A tryptophan on a strand of pyridoxamine 5'-phosphate oxidase from Chloroflexota marks this target site, with a second tryptophan on a nearby loop. The binder is a 94-residue minibinder with two helices. Every structure and outcome here is computed, by evaluating modelled interfaces, and none is measured.

Target sequence: MNDNPRLQTERNIWLATTRPNGKPHLIPIWFVWVEERFYICTGGDSVKVKNLMANPRASVALEDGNRPLIAECTVRFVEKPFPEAVVQTFIDKFDWDIRNDSSYGALVELAPEKWLSWQSG

Starting binder: NEKIRKLKRAIRKVRRVLRRYRRRQRKLQHQLEPKLEELMDVDDEDGEEAQDLKAEIAEIQKKMEKNDKKYDKVDKVYNKLKQMLDNLEDDDEQ

Predicted complex (target, then binder):
């Protein structure tokens, strides 16, 4: 269980995925943390979605490298209807009802398998 | 009592302004995210397509920074109003 408050307050993860040819792909994206999982909502035709369909492994990191919070994750695509807790968290955090955004049709769950974090105090 | 009612109205108005800035930030992010991916996959980093994307991204980022600054300003007002309301309600209960 990771209860670091940064998971509730920070807007972005850096999301690392692997292209089909093996070349790394790294982009920032908004996320929510719900029931011990990261969730992102993005375009179904995006590069990150294509990458994850071919290789469902990802690494994520929060933004502050002096206070690293990093997870190695496995990924699944969430089918509609989307879980109410996830939808509500996107509304609460970003005023974003992901059910009503046809251009952002992919909801991706990233389940942490391994954590690296460092924070003193 | 009338002070409390006026303050609650002010808080509701400021909260609506904060929601508008949040919606604007979301719309800007939705423009930014796909362009970042598009730029990463341009074949000619020095070509006209890459330069056009960089300019579009920079313009969106400037708007996002400005919007965040406006949000932060109004958020400070919101927090002060909430503190004033808490103080008045505590005093009124005494």
């Amino acid at each position: 269980m990771n209860d670091n408050p940064r998971l509730q307050t920070e807007r972005n993860i850096w999301l690392a995925t692997t292209r089909p040819n093996g070349k790394p792909h790294l982009i920032p994206i908004w996320f929510v943390w719900v029931e011990e999982r990261f969730y992102i909502c993005t375009g179904g035709d995006s590069v990150k979605v294509k990458n994850l369909m071919a290789n469902p492994r990802a690494s994520v990191a929060l933004e502050d490298g002096n206070r690293p919070l990093i997870a190695e994750c496995t990924v699944r695509f969430v089918e509609k209807p989307f879980p109410e807790a996830v939808v509500q968290t996107f509304i609460d955090k970003f005023d974003w009802d992901i059910r009503n955004d046809s251009s952002y049709g992919a909801l991706v769950e990233l389940a942490p398998e391994k954590w690296l974090s460092w924070q003193s105090g | 009592n009338e002070k409390i009612r006026k303050l609650k109205r002010a808080i509701r108005k400021v909260r609506r302004v904060l929601r508008r800035y949040r919606r604007r930030q979301r719309k800007l992010q939705h423009q930014l995210e796909p362009k970042l991916e598009e730029l990463m996959d341009v074949d000619d980093e020095d070509g006209e397509e890459a330069q056009d994307l960089k300019a579009e991204i920079a313009e969106i980022q400037k708007k996002m920074e400005k919007n965040d600054k406006k949000y932060d300003k109004v958020d400070k007002v919101y927090n002060k109003l909430k503190q004033m309301l808490d103080n008045l309600e505590d005093d009124d209960e005494q």

The binder's first helix runs past the target's Asp95, Trp30, Trp96, Tyr104, Lys48 and His25. Each mutant is made from, and compared with, the best design so far, called the current lead.

## Mutant 1

Problem: Is swapping Pro34 to Lys and Leu36 to Ile expected to increase affinity?

Solution: No; a decrease is expected. In the starting design, Pro34 grazes the target's Tyr104 and Leu36 rests on its Pro28. The mutant cannot be placed reliably, so its contacts offer no explanation, and neither swap can be singled out.

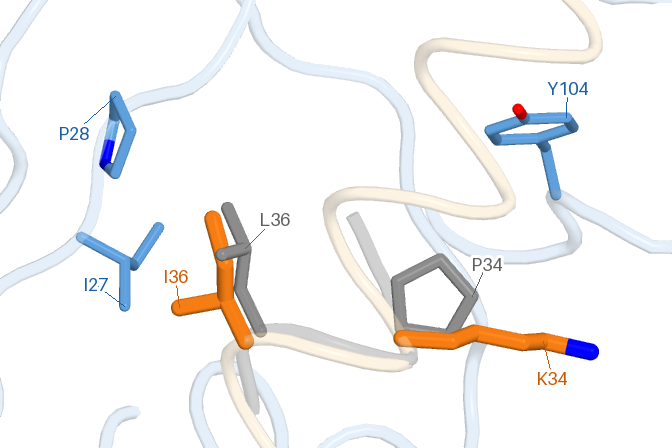
Leu36 to Ile and Pro34 to Lys near the target's Pro28 and Tyr104, with old side chains gray, new ones orange and target residues blue. Throughout, dashed lines are the polar contacts of just the one model drawn; the text counts only contacts that most of the models share.

## Mutant 2

Problem: Do Arg26 to Pro and Glu33 to Tyr give better predicted affinity than the current lead has?

Solution: No, poorer predicted affinity. Arg26 lies against the target's Trp30 and Trp96 and hydrogen-bonds to its Asp95 backbone. Glu33 hydrogen-bonds to the target's Thr42 and Tyr104 and forms a salt bridge with its Lys48. In the mutant the binder shifts, leaving Pro26 against the target's Arg11 and Tyr33 against its Pro28. New contacts elsewhere apparently fail to replace the lost ones.

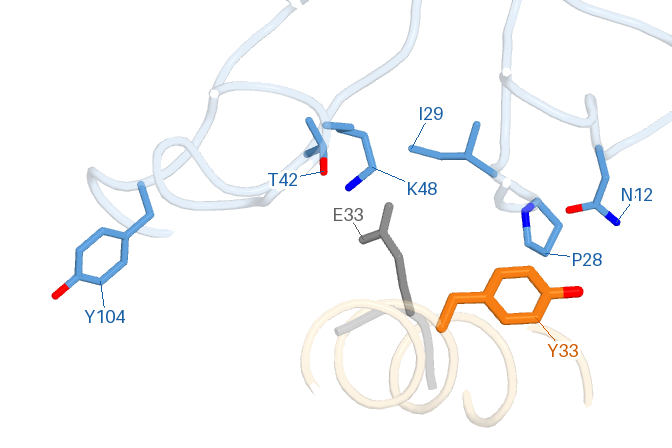
Glu33 to Tyr among the target's Pro28, Thr42, Lys48 and Tyr104.

## Mutant 3

Problem: What does Arg22 to Gly do to predicted binding?

Solution: It severely impairs predicted binding. Arg22 hydrogen-bonds to the backbone of the target's Asp92 and Lys93 and leans on its Asp95. With glycine, no dependable pose emerges. Removing the side chain probably costs an anchor, and glycine may also loosen the helix.

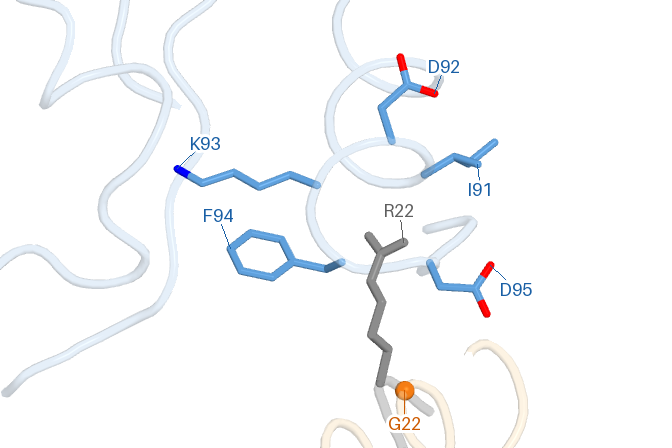
Arg22 to Gly beside the target's Asp92, Lys93 and Asp95.

## Mutant 4

Problem: Is Pro34 to Ala expected to raise affinity?

Solution: No; a drop is expected. Pro34 only brushes the target's Tyr104, yet the alanine mutant has no convincing placement. Alanine normally suits a helix better than proline, and so light a contact does not explain the result.

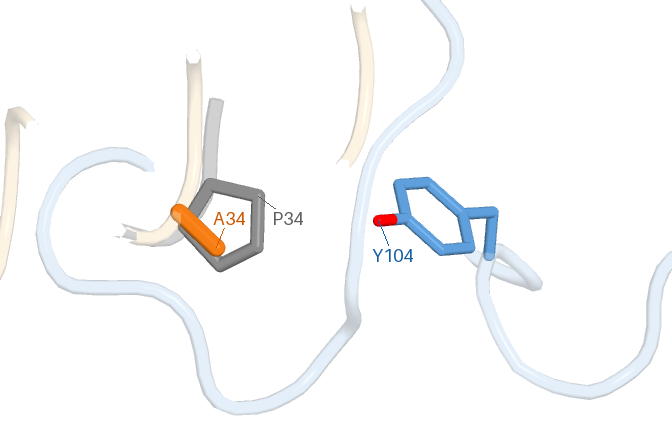
Pro34 to Ala near the target's Tyr104.

## Mutant 5

Problem: Do Gln29 to His and Pro34 to Asp give better predicted affinity than the current lead has?

Solution: Yes, better predicted affinity. Gln29 simply rests on the target's Trp30, whereas His29 also hydrogen-bonds to it and reaches the target's Ile29. Asp34 presses against the target's Tyr104 and hydrogen-bonds to it, while the binder's His30 and Glu33 give up their hydrogen bonds to that tyrosine. Either swap could drive the gain, and both enter the current lead.

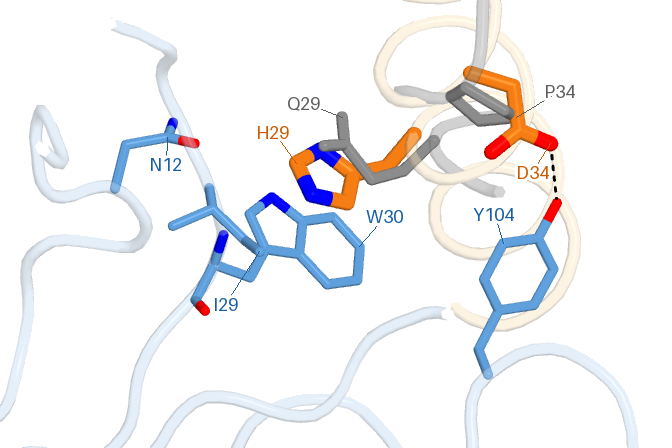
Gln29 to His and Pro34 to Asp with the target's Ile29, Trp30 and Tyr104.

## Mutant 6

Problem: Explain what Arg22 to Asn and His29 to Leu do to predicted binding.

Solution: They greatly impair predicted binding, and the pose becomes uncertain. Asparagine is probably too short to reach the target's Asp92 and Lys93 as arginine does, and leucine's side chain cannot hydrogen-bond to the target's Trp30. Either loss could be responsible.

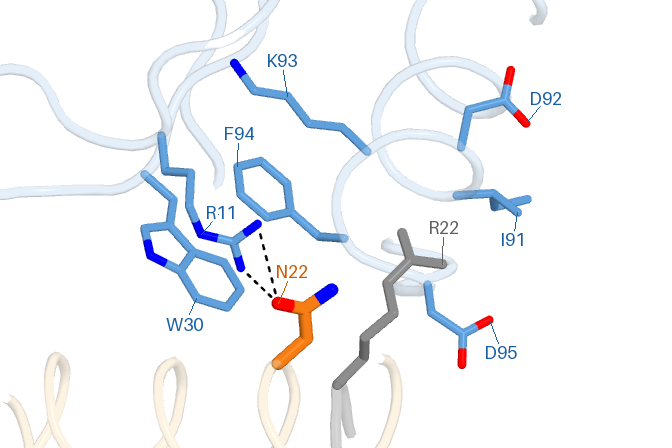
Arg22 to Asn near the target's Trp30, Asp92, Lys93 and Asp95.

## Mutant 7

Problem: Are Arg22 to Gln and Asp34 to Val expected to increase affinity?

Solution: No; a large decrease is expected. Gln22 merely skims the target's Lys93, Phe94 and Asp95, without arginine's backbone hydrogen bonds. Val34 loses hold of the target's Tyr104, and the binder's His30 comes off the target's Trp96. Weakening both sites seems to outweigh a new salt bridge from the binder's Arg26 to the target's Asp101.

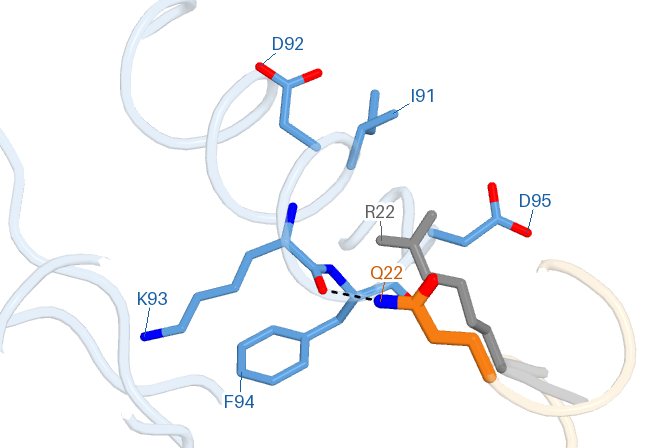
Arg22 to Gln beside the target's Lys93, Phe94 and Asp95.

## Mutant 8

Problem: Do Glu33 to Gln and Asn79 to Lys give better predicted affinity than the current lead has?

Solution: No, about equal predicted affinity. Gln33 gives up glutamate's bonds to the target's Thr42 and Lys48, but hydrogen-bonds to its Pro28 backbone and sits against its Ile27 and Ile29. A neutral polar group of the same length apparently finds compensating partners. Position 79, on the second helix, makes no lasting contact either way. The current lead stays.

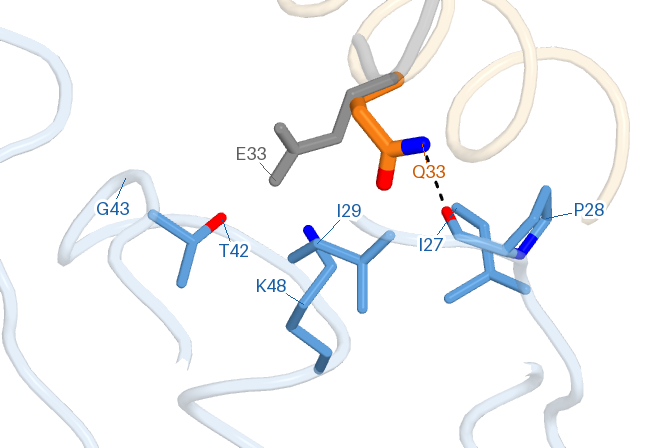
Glu33 to Gln among the target's Ile27, Pro28, Ile29, Thr42 and Lys48.

## Mutant 9

Problem: What do Arg26 to Asp and Glu33 to Asp do to predicted binding?

Solution: They sharply impair predicted binding, leaving no trustworthy pose. Asp26 lacks arginine's long surface for covering the target's Trp30 and Trp96, and brings negative charge near its Asp95. Asp33 keeps glutamate's charge but may fall short of the target's Thr42 and Lys48. The two effects cannot be separated.

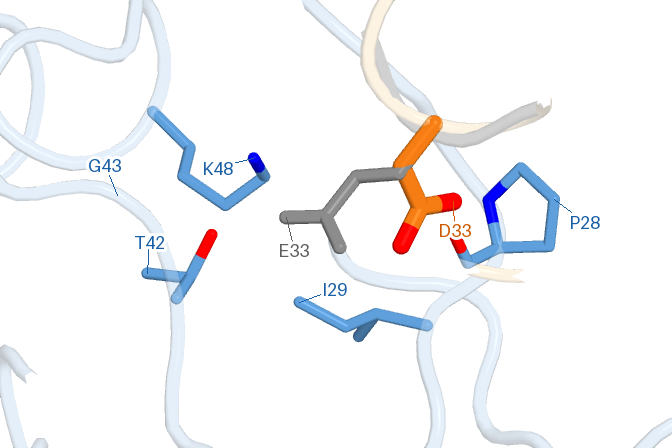
Glu33 to Asp, laid onto the earlier design's pose, near the target's Thr42 and Lys48.

## Mutant 10

Problem: Are Arg22 to Met and Gln25 to Met expected to increase affinity?

Solution: Yes, an increase is expected. Met22 trades arginine's backbone hydrogen bonds for packing against the target's Trp30 and Phe94. Met25 lies on that same tryptophan, as Gln25 does, and the binder's Arg19 and Arg23 now lean on the target's Asp95. Flexible, nonpolar methionines plausibly suit this aromatic patch, though their separate shares are unknown. Both join the current lead.

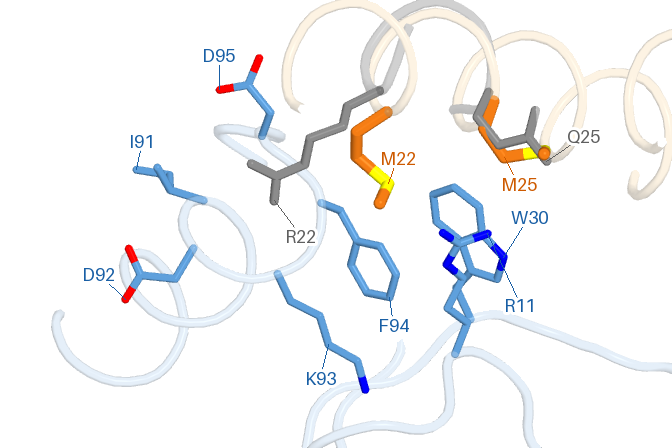
Arg22 to Met and Gln25 to Met by the target's Trp30, Phe94 and Asp95.

## Mutant 11

Problem: Does Glu33 to Gly give better predicted affinity than the current lead has?

Solution: No, far poorer predicted affinity. Glycine loses the hydrogen bond to the target's Thr42 and the salt bridge to its Lys48, with nothing in exchange. The binder's His29 also loses a hydrogen bond to the backbone of the target's Trp30. This lone swap suggests that position 33 anchors the helix.

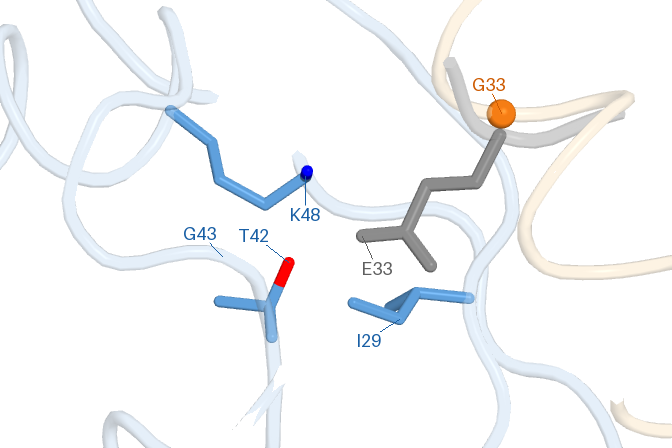
Glu33 to Gly near the target's Thr42 and Lys48.

## Mutant 12

Problem: Explain what Met40 to Tyr does to predicted binding.

Solution: It leaves predicted binding essentially unchanged. Met40 touches the target's His25. Tyr40 also spreads over the target's Arg19, Leu26 and Ile27 and hydrogen-bonds to that leucine's backbone, while the binder's Glu37 slips off the histidine. The wider footprint brings no evident gain, and Met40 stays.

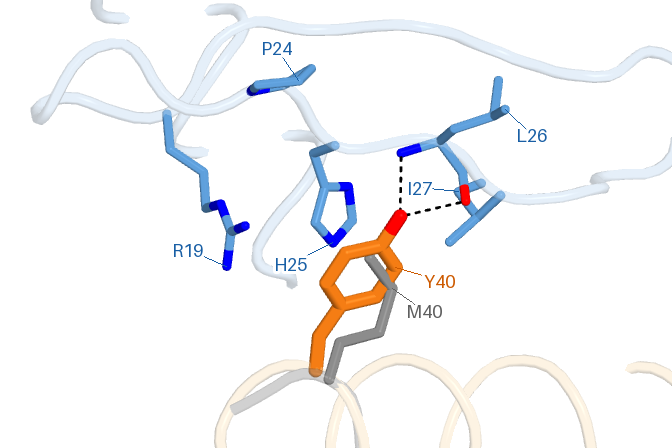
Met40 to Tyr against the target's Arg19, His25, Leu26 and Ile27.

## Mutant 13

Problem: Are Met22 to Ile and His30 to Phe expected to raise affinity?

Solution: No; a decrease is expected. Ile22 keeps methionine's contact with the target's Phe94 but misses its Trp30. Phe30 sits against the target's Trp96 and Tyr104, as histidine does. The shorter reach of branched isoleucine is a plausible cause, although the phenylalanine may contribute.

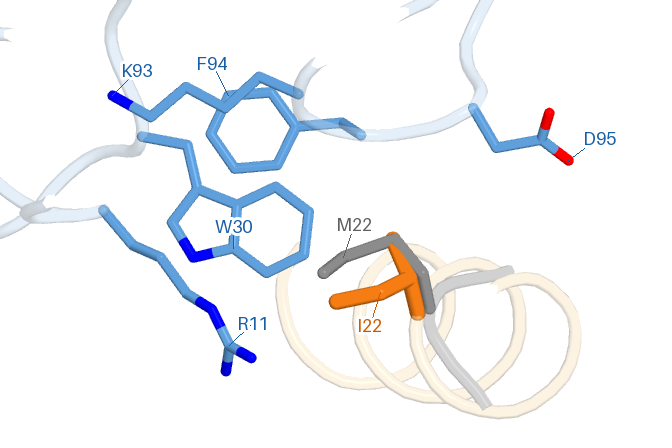
Met22 to Ile near the target's Trp30 and Phe94.

## Mutant 14

Problem: Do Met40 to Tyr and Asp91 to Lys give better predicted affinity than the current lead has?

Solution: No, much the same predicted affinity. Tyr40 again extends beyond the target's His25 to its Arg19, Leu26 and Ile27. Position 91, on the second helix, has no persistent target contact with either charge. Neither swap is kept.

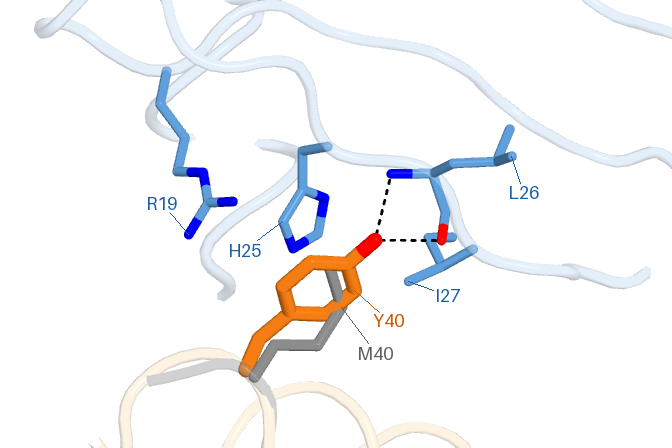
Met40 to Tyr beside the target's Arg19, His25, Leu26 and Ile27.

## Mutant 15

Problem: What does Glu33 to Lys do to predicted binding?

Solution: It strongly impairs predicted binding, and the binder has no reliable pose. Glutamate pairs with the target's Lys48 and hydrogen-bonds to its Thr42. Lysine would put like charges together, a likely reason it fails where neutral glutamine is tolerated.

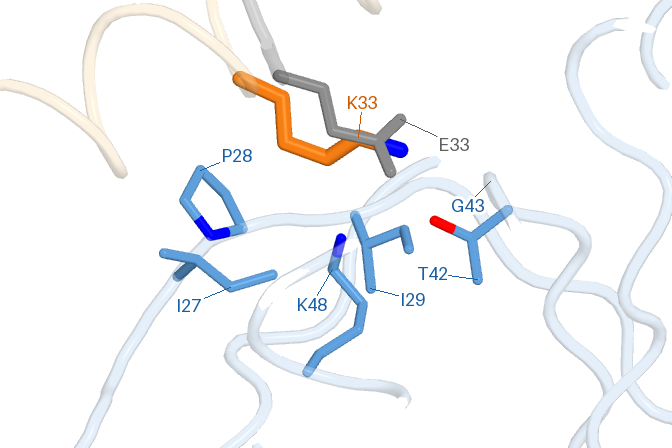
Glu33 to Lys near the target's Thr42 and Lys48.

## Mutant 16

Problem: Is Lys27 to Pro expected to increase affinity?

Solution: Yes, an increase is expected. Neither residue makes steady contact with the target, so the contacts do not explain the gain. Proline tends to kink a helix and might alter how its neighbours are presented, but that is conjecture. Pro27 enters the current lead.

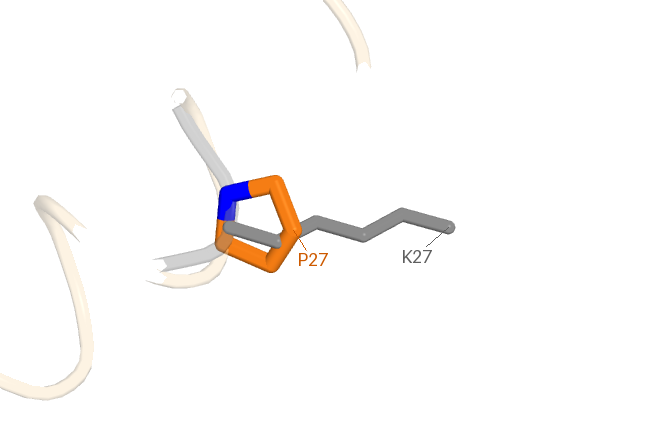
Lys27 to Pro, with no target residue close enough to be drawn.

## Mutant 17

Problem: Do Met40 to Tyr and Leu88 to Ala give better predicted affinity than the current lead has?

Solution: No, roughly equal predicted affinity. Tyr40 makes the same broad contact around the target's His25, and position 88 stays clear of the target. Even with a new salt bridge from the binder's Arg19 to the target's Asp92, the mutant does not displace the current lead.

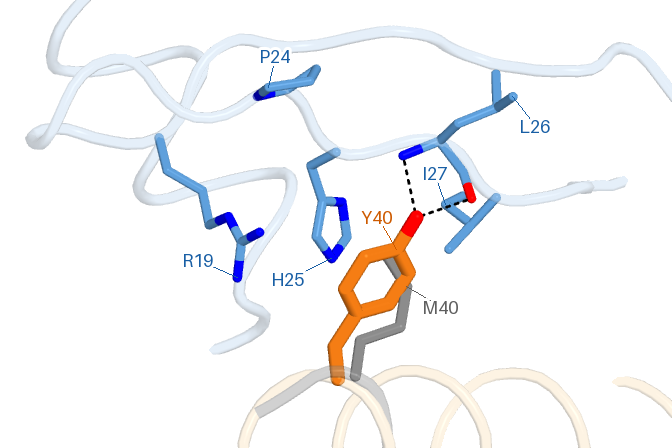
Met40 to Tyr with the target's Arg19, His25, Leu26 and Ile27.

## Mutant 18

Problem: Explain what Arg23 to Gln and Arg26 to Lys do to predicted binding.

Solution: They leave predicted binding about unchanged. Gln23 replaces a salt bridge to the target's Asp95 with a hydrogen bond. Lys26 loses the bond to that aspartate's backbone, but still covers the target's Trp30 and Trp96 and pairs with its Asp101. The exchanges appear to balance, and both arginines stay.

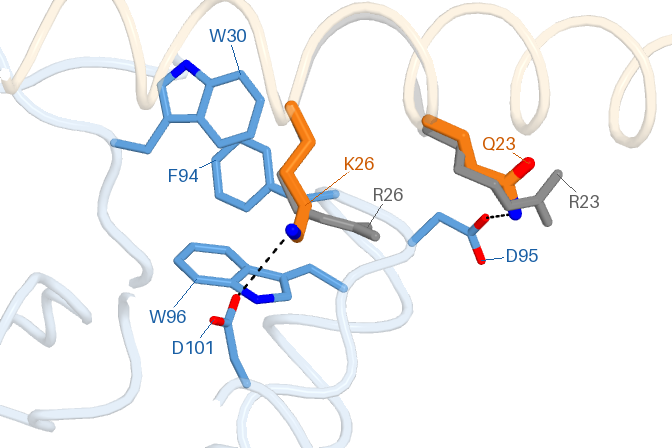
Arg26 to Lys and Arg23 to Gln among the target's Trp30, Asp95, Trp96 and Asp101.

## Mutant 19

Problem: Are Arg19 to Lys and Tyr71 to Asn expected to increase affinity?

Solution: No; a decrease is expected. Lys19 rests on the target's Asp95 and Asn71 grazes its Arg11, just like the residues they replace. Elsewhere, the binder's Met22 leaves the target's Trp30, and the binder's Asp68 loses its salt bridge to the target's Arg11, which the binder's Tyr21 now contacts. These indirect losses may explain the drop, but cannot be pinned on either swap.

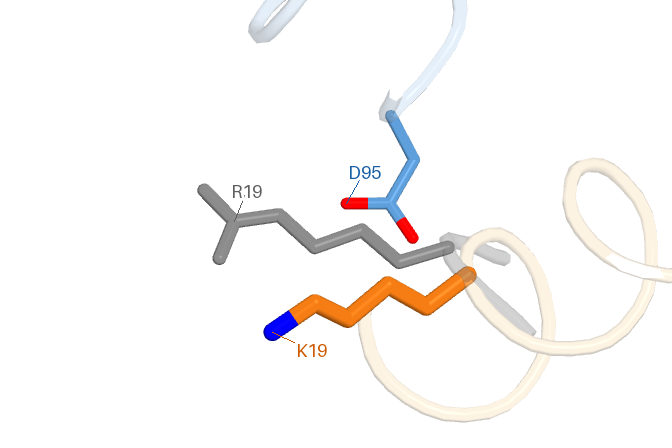
Arg19 to Lys beside the target's Asp95.

## What the predictions favor

The best design is mutant 16, which carries Arg22 to Met, Gln25 to Met, Lys27 to Pro, Gln29 to His and Pro34 to Asp. Its interface is modelled with confidence, and it is predicted to bind far better than the start.

Final binder: NEKIRKLKRAIRKVRRVLRRYMRRMRPLHHQLEDKLEELMDVDDEDGEEAQDLKAEIAEIQKKMEKNDKKYDKVDKVYNKLKQMLDNLEDDDEQ

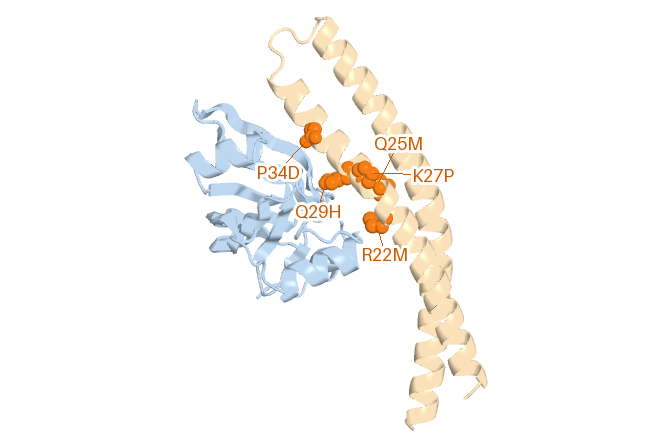
The final complex, with the target pale blue, the binder pale orange and side chains that differ from the start as orange spheres.

The predictions favor a helix that covers the target's aromatic patch. Around the target's Trp30 and Phe94, that means long nonpolar side chains, methionine at binder positions 22 and 25, with a hydrogen-bonding histidine at 29. Position 26 suits arginine or lysine across the target's two tryptophans, while the binder's His30 and Asp34 meet the target's Tyr104. Proline is favored at 27, for reasons unknown.

Position 33 calls for a polar side chain with glutamate's reach, and glutamine is tolerated. The binder's Glu37 also pairs with the target's Lys48, and its Arg23, Asp41 and Asp68 pair with the target's Asp95, Arg19 and Arg11, respectively, though none of these is tested alone.

The clearest things to avoid are glycine at 22 or 33, lysine at 33 and alanine at 34. Shorter polar or branched residues at 22, and proline or aspartate at 26, are suspect on the evidence of paired swaps only. Extra bulk at 40 adds contacts without improving predicted binding.